A valine, small and hydrophobic, sits between two asparagines along a helix near the N terminus of the target, a DUF309 domain-containing protein from Chloroflexota. The binder is a nanobody, numbered sequentially, and starts with no reliably modelled pose. Nothing here has been made or tested: all structures and binding effects are predictions.

Target: MIMFDDCNQPLSDEALNGIVTFNAGEYYAQHDIFEALWANTDAPIRILYKAILQVGVGYYQIQQGNLRGAIKMLRRADKWLAQLPDVCRGVDVRQLRHDAKQVHDALMQNGLDHFDMRLLTRVKLVAE

Starting binder: EVQLVESGGGLVQAGGSLRLSCVASGITYGLIGMAWYRQPPGNERDWVATIILSSINYADSVKGRFTVSRDNAKNTLYLQMNSLEPEDTATYYCWDNLYGIWGQGTLVTVSS

Backbone model:
Amino acid sequence: MIMFDDCNQPLSDEALNGIVTFNAGEYYAQHDIFEALWANTDAPIRILYKAILQVGVGYYQIQQGNLRGAIKMLRRADKWLAQLPDVCRGVDVRQLRHDAKQVHDALMQNGLDHFDMRLLTRVKLVAE
Amino acid sequence: EVQLVESGGGLVQAGGSLRLSCVASGITYGLIGMAWYRQPPGNERDWVATIILSSINYADSVKGRFTVSRDNAKNTLYLQMNSLEPEDTATYYCWDNLYGIWGQGTLVTVSS
């Protein structure tokens, strides 16, 4: 795990827009937002952006009916999420890791047949 | 802790107006993504309107009659309700996208 003094800084407006977009279920649009943030950031905080966008791409593949793509992206997302502390810039990373794992496990057990779309939860911020 | 507290509900005659307020406390980033919902007596919660950054969307049943606005200096979200109909009777809730929290609700009763 990389030590993240940068995790004590606030999220930028662009990152907040990315999270709100993710939470509205606009997973392709959130990918574009976080990809730009990731590409323009050299500091280790870029891992946060990549982790969120990869979860979103996994959820996008579920929306598109692409089982193999969803499983692949969620496995990649888990590797990015493992590099982050439990809370980073107010993002509840622990909860995001848990939620994305729950989605992955549901897909592995039952595929897309009878998949509960309510499992596609939000990226949450912790209280002050 | 983050809290949302609605107010401004009450009894109003059909055709009347009310303005609801939702005051947010304990938030860090302001009112970035917010929504209004309503729950008619004995029914499920229904979506009314959403404000995300500068984009505002309304349920068809309220378009042209309801207006959402916010005052970031006061951390307050508003719902201006005009031309009220008895079908608008409900408990109105605000909801925050980033924290995933609901207010406690404010009751609006529209009488004939």
């Amino acid at each position: 795990m990389i030590m993240f003094d940068d995790c004590n800084q606030p999220l930028s407006d662009e990152a907040l827009n990315g999270i709100v977009t993710f939470n509205a279920g606009e997973y392709y649009a959130q990918h574009d937002i976080f990809e730009a943030l990731w590409a323009n950031t050299d500091a280790p905080i870029r891992i946060l952006y990549k982790a969120i966008l990869q979860v979103g791409v996994g959820y996008y593949q579920i929306q598109q009916g692409n089982l193999r793509g969803a499983i692949k992206m969620l496995r990649r997302a888990d590797k990015w999420l493992a590099q982050l502390p439990d809370v980073c810039r107010g993002v509840d990373v622990r909860q995001l890791r848990h939620d994305a794992k729950q989605v992955h496990d549901a897909l592995m057990q039952n595929g897309l047949d009878h998949f509960d779309m309510r499992l596609l939860t939000r990226v949450k911020l912790v209280a002050e | 802790e983050v809290q949302l507290v609605e107010s401004g509900g009450g009894l109003v005659q059909a055709g009347g107006s009310l303005r609801l307020s939702c005051v947010a406390s304990g938030i860090t980033y302001g009112l970035i993504g917010m929504a209004w919902y309503r729950q008619p007596p004995g029914n499920e919660r229904d979506w009314v309107a959403t404000i995300i950054l500068s984009s505002i969307n309304y349920a068809d049943s309220v378009k042209g009659r309801f207006t959402v606005s916010r005052d970031n200096a006061k951390n307050t979200l508003y719902l201006q309700m005009n031309s009220l109909e008895p079908e608008d009777t409900a408990t109105y809730y605000c909801w925050d996208n980033l924290y995933g929290i609901w207010g406690q609700g404010t009751l609006v009763t529209v009488s004939s």

Each candidate is built on and compared with the reference, the best design so far. Swaps are always in the binder.

## Candidate 1: CDR3

Leu98 goes to Tyr and Tyr99 to Lys, neither with known contacts. Introducing the pair lowers predicted affinity. The pose remains uncertain, leaving the loss unexplained.

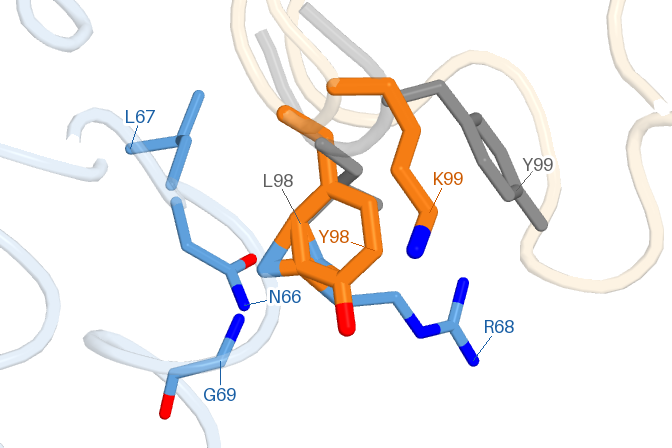
Leu98 to Tyr and Tyr99 to Lys near target Asn66, Leu67 and Arg68, with the old binder laid onto the new pose (old side chains gray, new orange, target blue). In every panel, a dashed line is a polar contact in that particular model; only those that persist from model to model count as bonds in the text.

## Candidate 2: CDR1

Ile32, with no assignable partner, goes to the smaller, polar Thr. The change leaves modelled affinity about the same. No dependable pose emerges, and the start remains the reference.

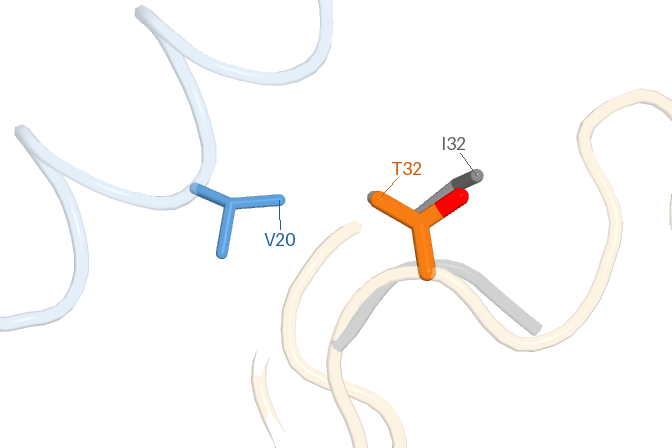
Ile32 to Thr, with target Val20.

## Candidate 3: CDR1 and CDR3

Tyr29 goes to Trp and Asn97 to Ser, again from unknown contacts. With both in place, the binder is predicted to underperform the reference. Without a trustworthy pose, no cause can be assigned.

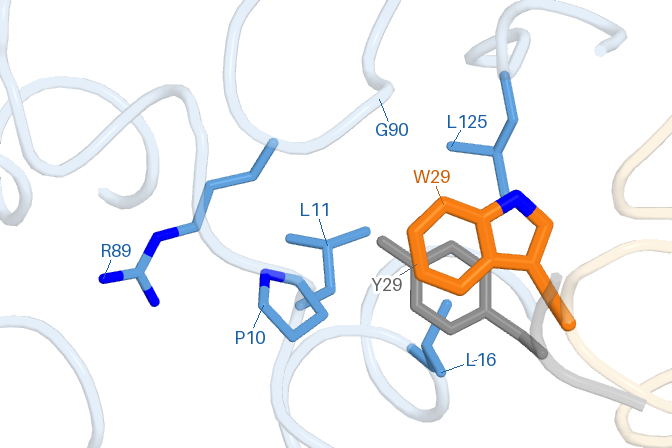
Tyr29 to Trp, with target Pro10, Leu11, Leu16 and Leu125.

## Candidate 4: CDR2

Ile52, also without defined contacts, goes to Thr. Computed affinity after the swap stands above that of the reference, and the swap is kept. A credible pose appears, with Thr52 against target Val20. Threonine's methyl group could suit the valine, though that does not explain its advantage over isoleucine.

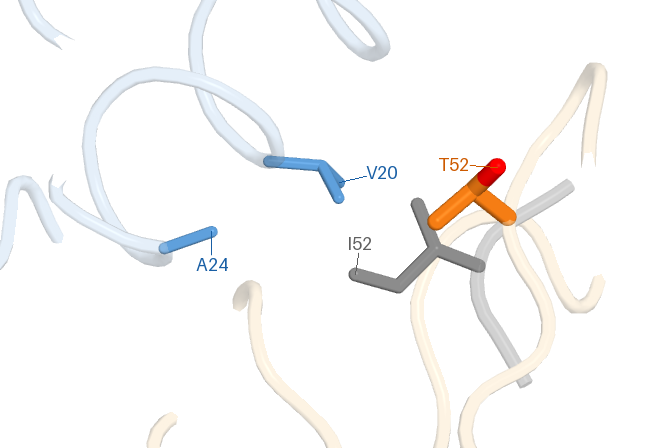
Ile52 to Thr, with target Val20 and Ala24.

## Candidate 5: CDR1 and CDR3

Ile32 and Leu98 both go to Phe. Ile32 touches target Asp13 and Leu16. Leu98 nestles among target Leu16, Ile19, Val20 and Leu125, and hydrogen bonds to Leu125 backbone to backbone. The binder with both rings is predicted to fall far short of the reference. Its pose becomes unreliable, and either ring could be responsible.

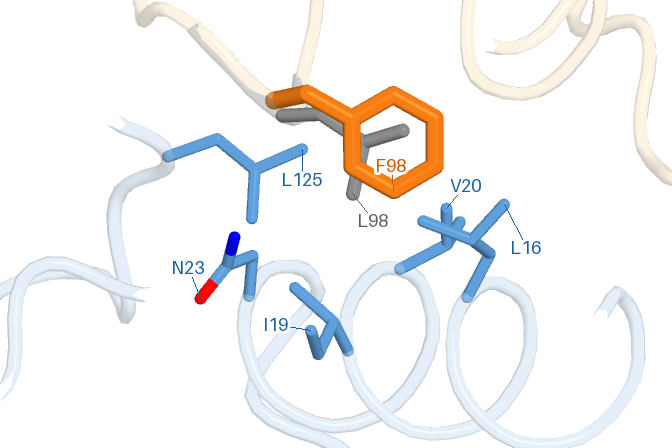
Leu98 to Phe, with target Leu16, Ile19, Val20 and Leu125.

## Candidate 6: CDR3

Leu98 goes to Phe alone, from the same hydrophobic cluster. Introducing it sharply lowers predicted affinity. This swap is enough to unsettle the pose. The cluster probably fits a branched aliphatic side chain but cannot accommodate a larger, rigid ring.

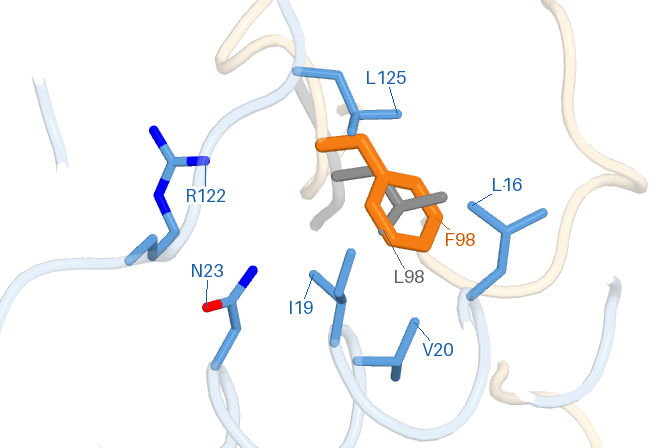
Leu98 to Phe, with target Leu16, Ile19, Val20, Arg122 and Leu125.

## Candidate 7: CDR2 and CDR3

Thr52, resting on target Val20, goes to Phe, as does Leu98 in its cluster. The change greatly decreases modelled affinity. No clear pose survives. Since Phe98 does this alone, little is learned about Phe52.

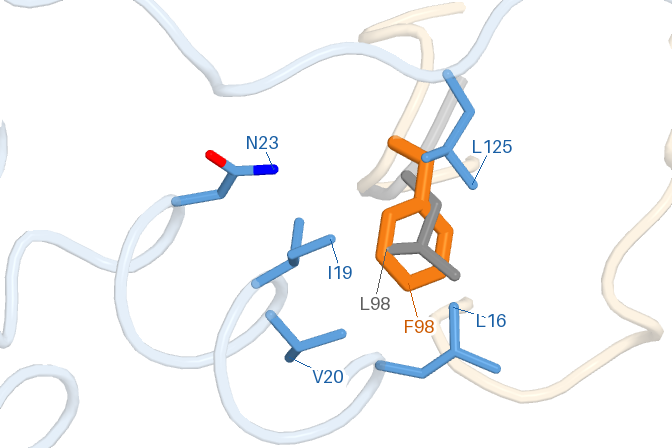
Leu98 to Phe, with target Leu16, Ile19, Val20 and Asn23.

## Candidate 8: CDR1

Gly26 goes to Asp and Thr28 to Ser; neither has a lasting target contact. With these in place, the binder is expected to underperform the reference. Asp26 finds no partner and Ser28 only grazes target Glu128. Binder Leu98 gains a backbone hydrogen bond to target Arg122 but loses touch with Leu16, so the cost may be indirect.

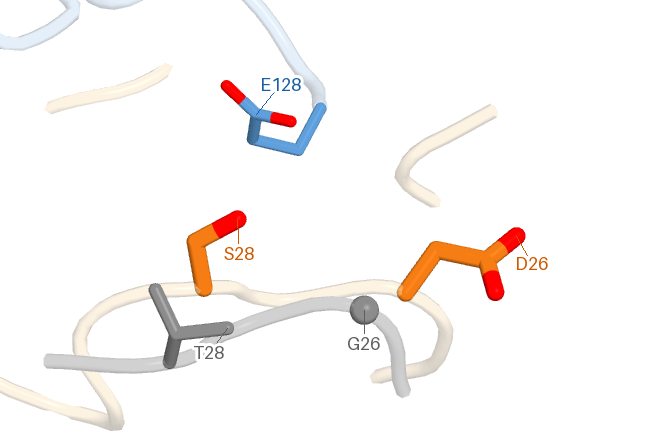
Gly26 to Asp and Thr28 to Ser, with target Glu128.

## Candidate 9: CDR1 and CDR2

Thr28, with no stable partner, goes to Ala, and Leu53, lying against target Asp13 and Asn17, goes to Tyr. Predicted affinity after the swaps stands below that of the reference. The pose turns uncertain. Tyrosine may be too bulky against the helix, but its effect is not isolated.

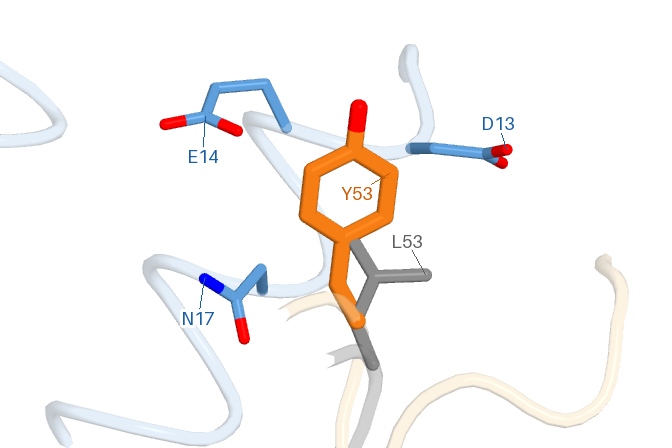
Leu53 to Tyr, with target Asp13, Glu14 and Asn17.

## Candidate 10: CDR1 and CDR2

Gly26, clear of the target, goes to Ala, as does Leu53, which covers target Asp13 and Asn17. This binder is predicted to underperform the reference. Ala26 stays unengaged, Ala53 reaches only Asn17, and binder Tyr29 loses target Leu125. Reduced packing is a plausible cause, though either swap may contribute.

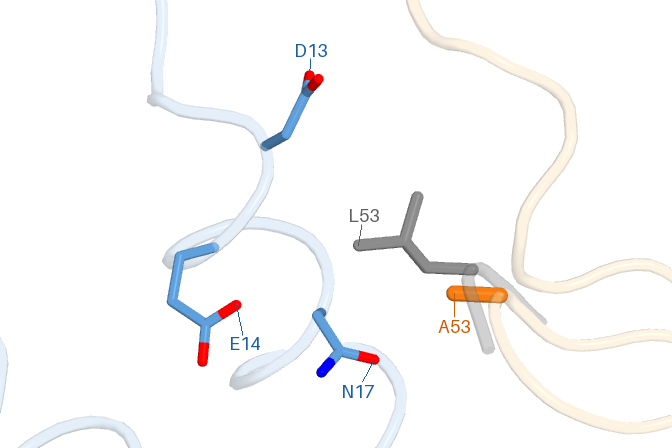
Leu53 to Ala, with target Asp13, Glu14 and Asn17.

## Candidate 11: CDR1

Tyr29, touching target Pro10, Leu11, Leu16 and Leu125, goes to Arg. Ile32, on target Asp13 and Leu16, goes to Phe. Introducing the pair raises predicted affinity, and both enter the reference. Arg29 retains only Leu16, while Phe32 keeps the isoleucine's partners and adds Asn17 and Val20. Broader coverage of the helix may outweigh the lost tyrosine contacts, but neither swap is tested alone.

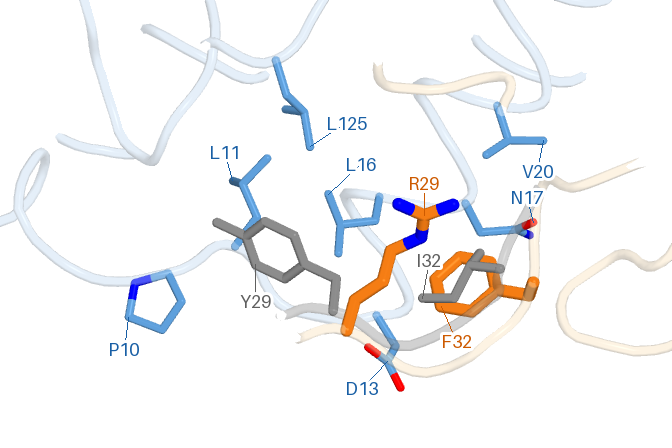
Tyr29 to Arg and Ile32 to Phe, with target Pro10, Leu11, Asp13, Leu16, Asn17, Val20 and Leu125.

## Candidate 12: CDR2 and CDR3

Ser55, which has no consistent contact, goes to Gly, and Leu98 goes to Phe. In this reference Leu98 keeps its cluster and makes backbone hydrogen bonds to target Arg122 and Leu125. The change steeply decreases computed affinity. The pose is no longer dependable, as earlier with Phe98, so Gly55 cannot be judged.

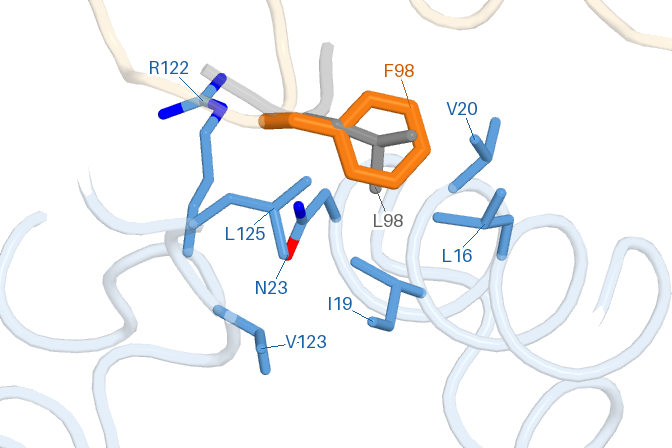
Leu98 to Phe, with target Leu16, Val20, Arg122 and Leu125.

## Candidate 13: CDR2

Thr52 goes to Phe and Ile56 to Thr; neither holds a steady contact in the current reference. With both in place, the binder is predicted to trail the reference badly. Phe52 meets target Asn17 and Val20, while Thr56 stays unengaged. Binder Trp95 gains target Arg122, and binder Leu53 loses Asp13. These contacts hardly explain so large a drop.

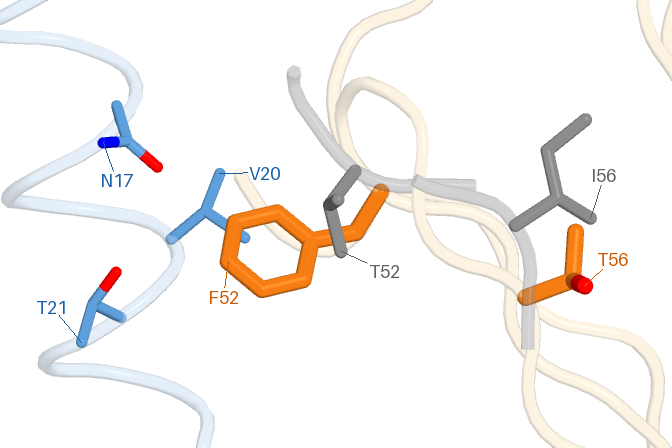
Thr52 to Phe and Ile56 to Thr, with target Asn17, Val20 and Thr21.

## Candidate 14: CDR1

Phe32, spanning target Asp13, Leu16, Asn17 and Val20, returns to Ile, and Gly33, just brushing Val20, goes to Pro. Modelled affinity after the swaps stands far below that of the reference. The pose cannot be trusted. Losing the ring may cost packing, and proline may distort a backbone that needs glycine's freedom.

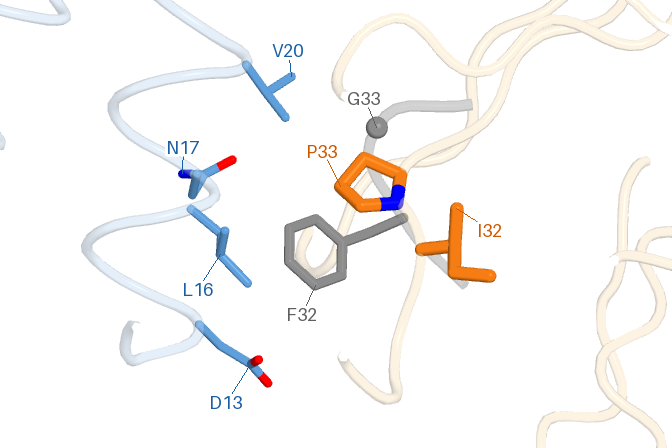
Phe32 to Ile and Gly33 to Pro, laid onto the earlier design's pose, with target Asp13, Leu16, Asn17 and Val20.

## Candidate 15: CDR3

Leu98, packed in its cluster and bonded to target Arg122 and Leu125, goes to Phe alone on the current reference. This binder is predicted to underperform by a wide margin. Its pose is again unresolved, suggesting that the remodelled CDR1 makes no extra room for a ring here.

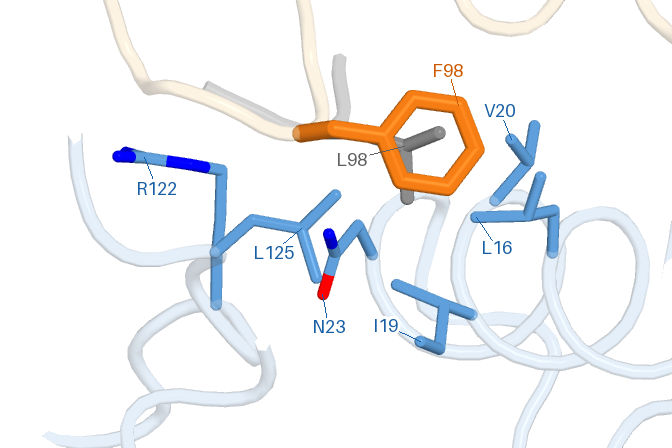
Leu98 to Phe, with target Ile19, Val20, Arg122 and Leu125.

## Candidate 16: CDR2

Thr52 goes to Phe and Ser55 to Gly, both from positions without persistent contacts. Introducing the pair greatly raises predicted affinity, and this becomes the reference. Phe52 lies on target Val20, Thr21 and Ala24, whose methyl groups offer a ring a nonpolar surface. Binder Leu53 gains a backbone hydrogen bond to target Asn17, binder Trp95 meets Arg122, and binder Val2 loses Ala127.

Gly55 stays off the target but may let the loop seat the ring further along the helix than in candidate 13. That candidate also changes Ile56, so the credit remains with the pair.

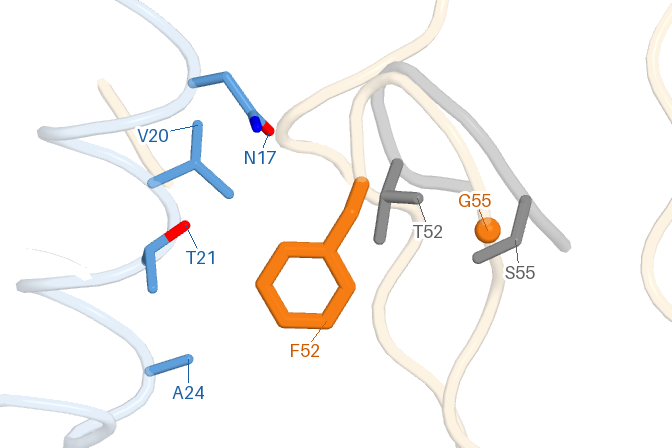
Thr52 to Phe and Ser55 to Gly, with target Asn17, Val20, Thr21 and Ala24.

## Candidate 17: CDR2

Leu53, packed against target Asp13 and Asn17 and bonded to Asn17 through its backbone, goes to Asn. The change sharply decreases predicted affinity. No reliable pose remains. Although these partners are polar, leucine probably covers their aliphatic portions in a way the shorter amide cannot, consistent with the setbacks involving Ala and Tyr.

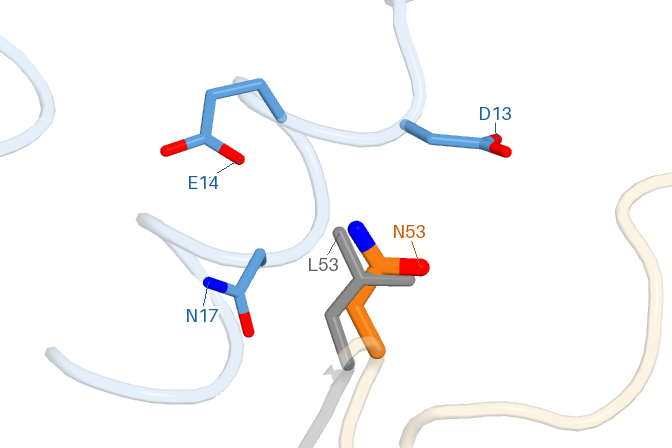
Leu53 to Asn, with target Asp13, Glu14 and Asn17.

## What the target wants

Candidate 16 is the best design, with a confidently modelled interface and predicted binding far above the start. It carries Tyr29 to Arg, Ile32 to Phe, Ile52 to Phe and Ser55 to Gly.

Final binder: EVQLVESGGGLVQAGGSLRLSCVASGITRGLFGMAWYRQPPGNERDWVATIFLSGINYADSVKGRFTVSRDNAKNTLYLQMNSLEPEDTATYYCWDNLYGIWGQGTLVTVSS

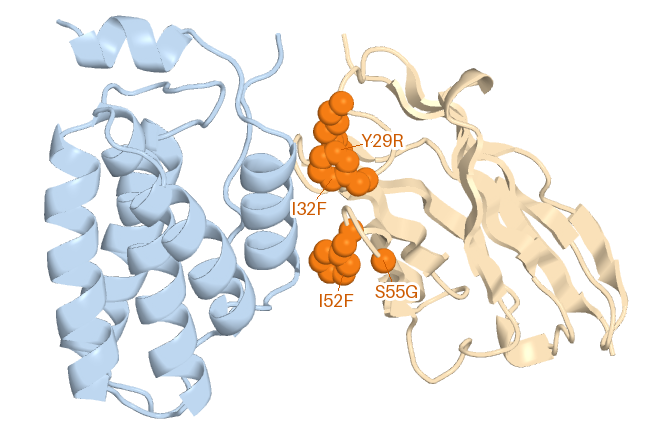
The final complex, target pale blue and binder pale orange, with side chains changed from the start as orange spheres.

The predictions favor covering the target helix around Val20 while holding the loop from Arg122 to Leu125. Binder Leu98 bridges the two with aliphatic packing and backbone hydrogen bonds. Beside it, binder Asn97 hydrogen bonds to target Asn23, Arg122 and the Val20 backbone, while the binder's aromatic Trp95 and Tyr99 rest on Arg122 and Leu125 respectively. None of those three is varied alone.

Along the helix, the models favor leucine at binder position 53 and aromatic rings at 32 and 52, each ring supported only as part of a pair: Phe32 with Arg29, and Phe52 with Gly55. They argue most firmly against Phe at 98 and Asn at 53. On weaker evidence from paired swaps, they also discourage Tyr at 98, Ala or Tyr at 53, Pro at 33, Thr at 56 and changes at 26 and 28.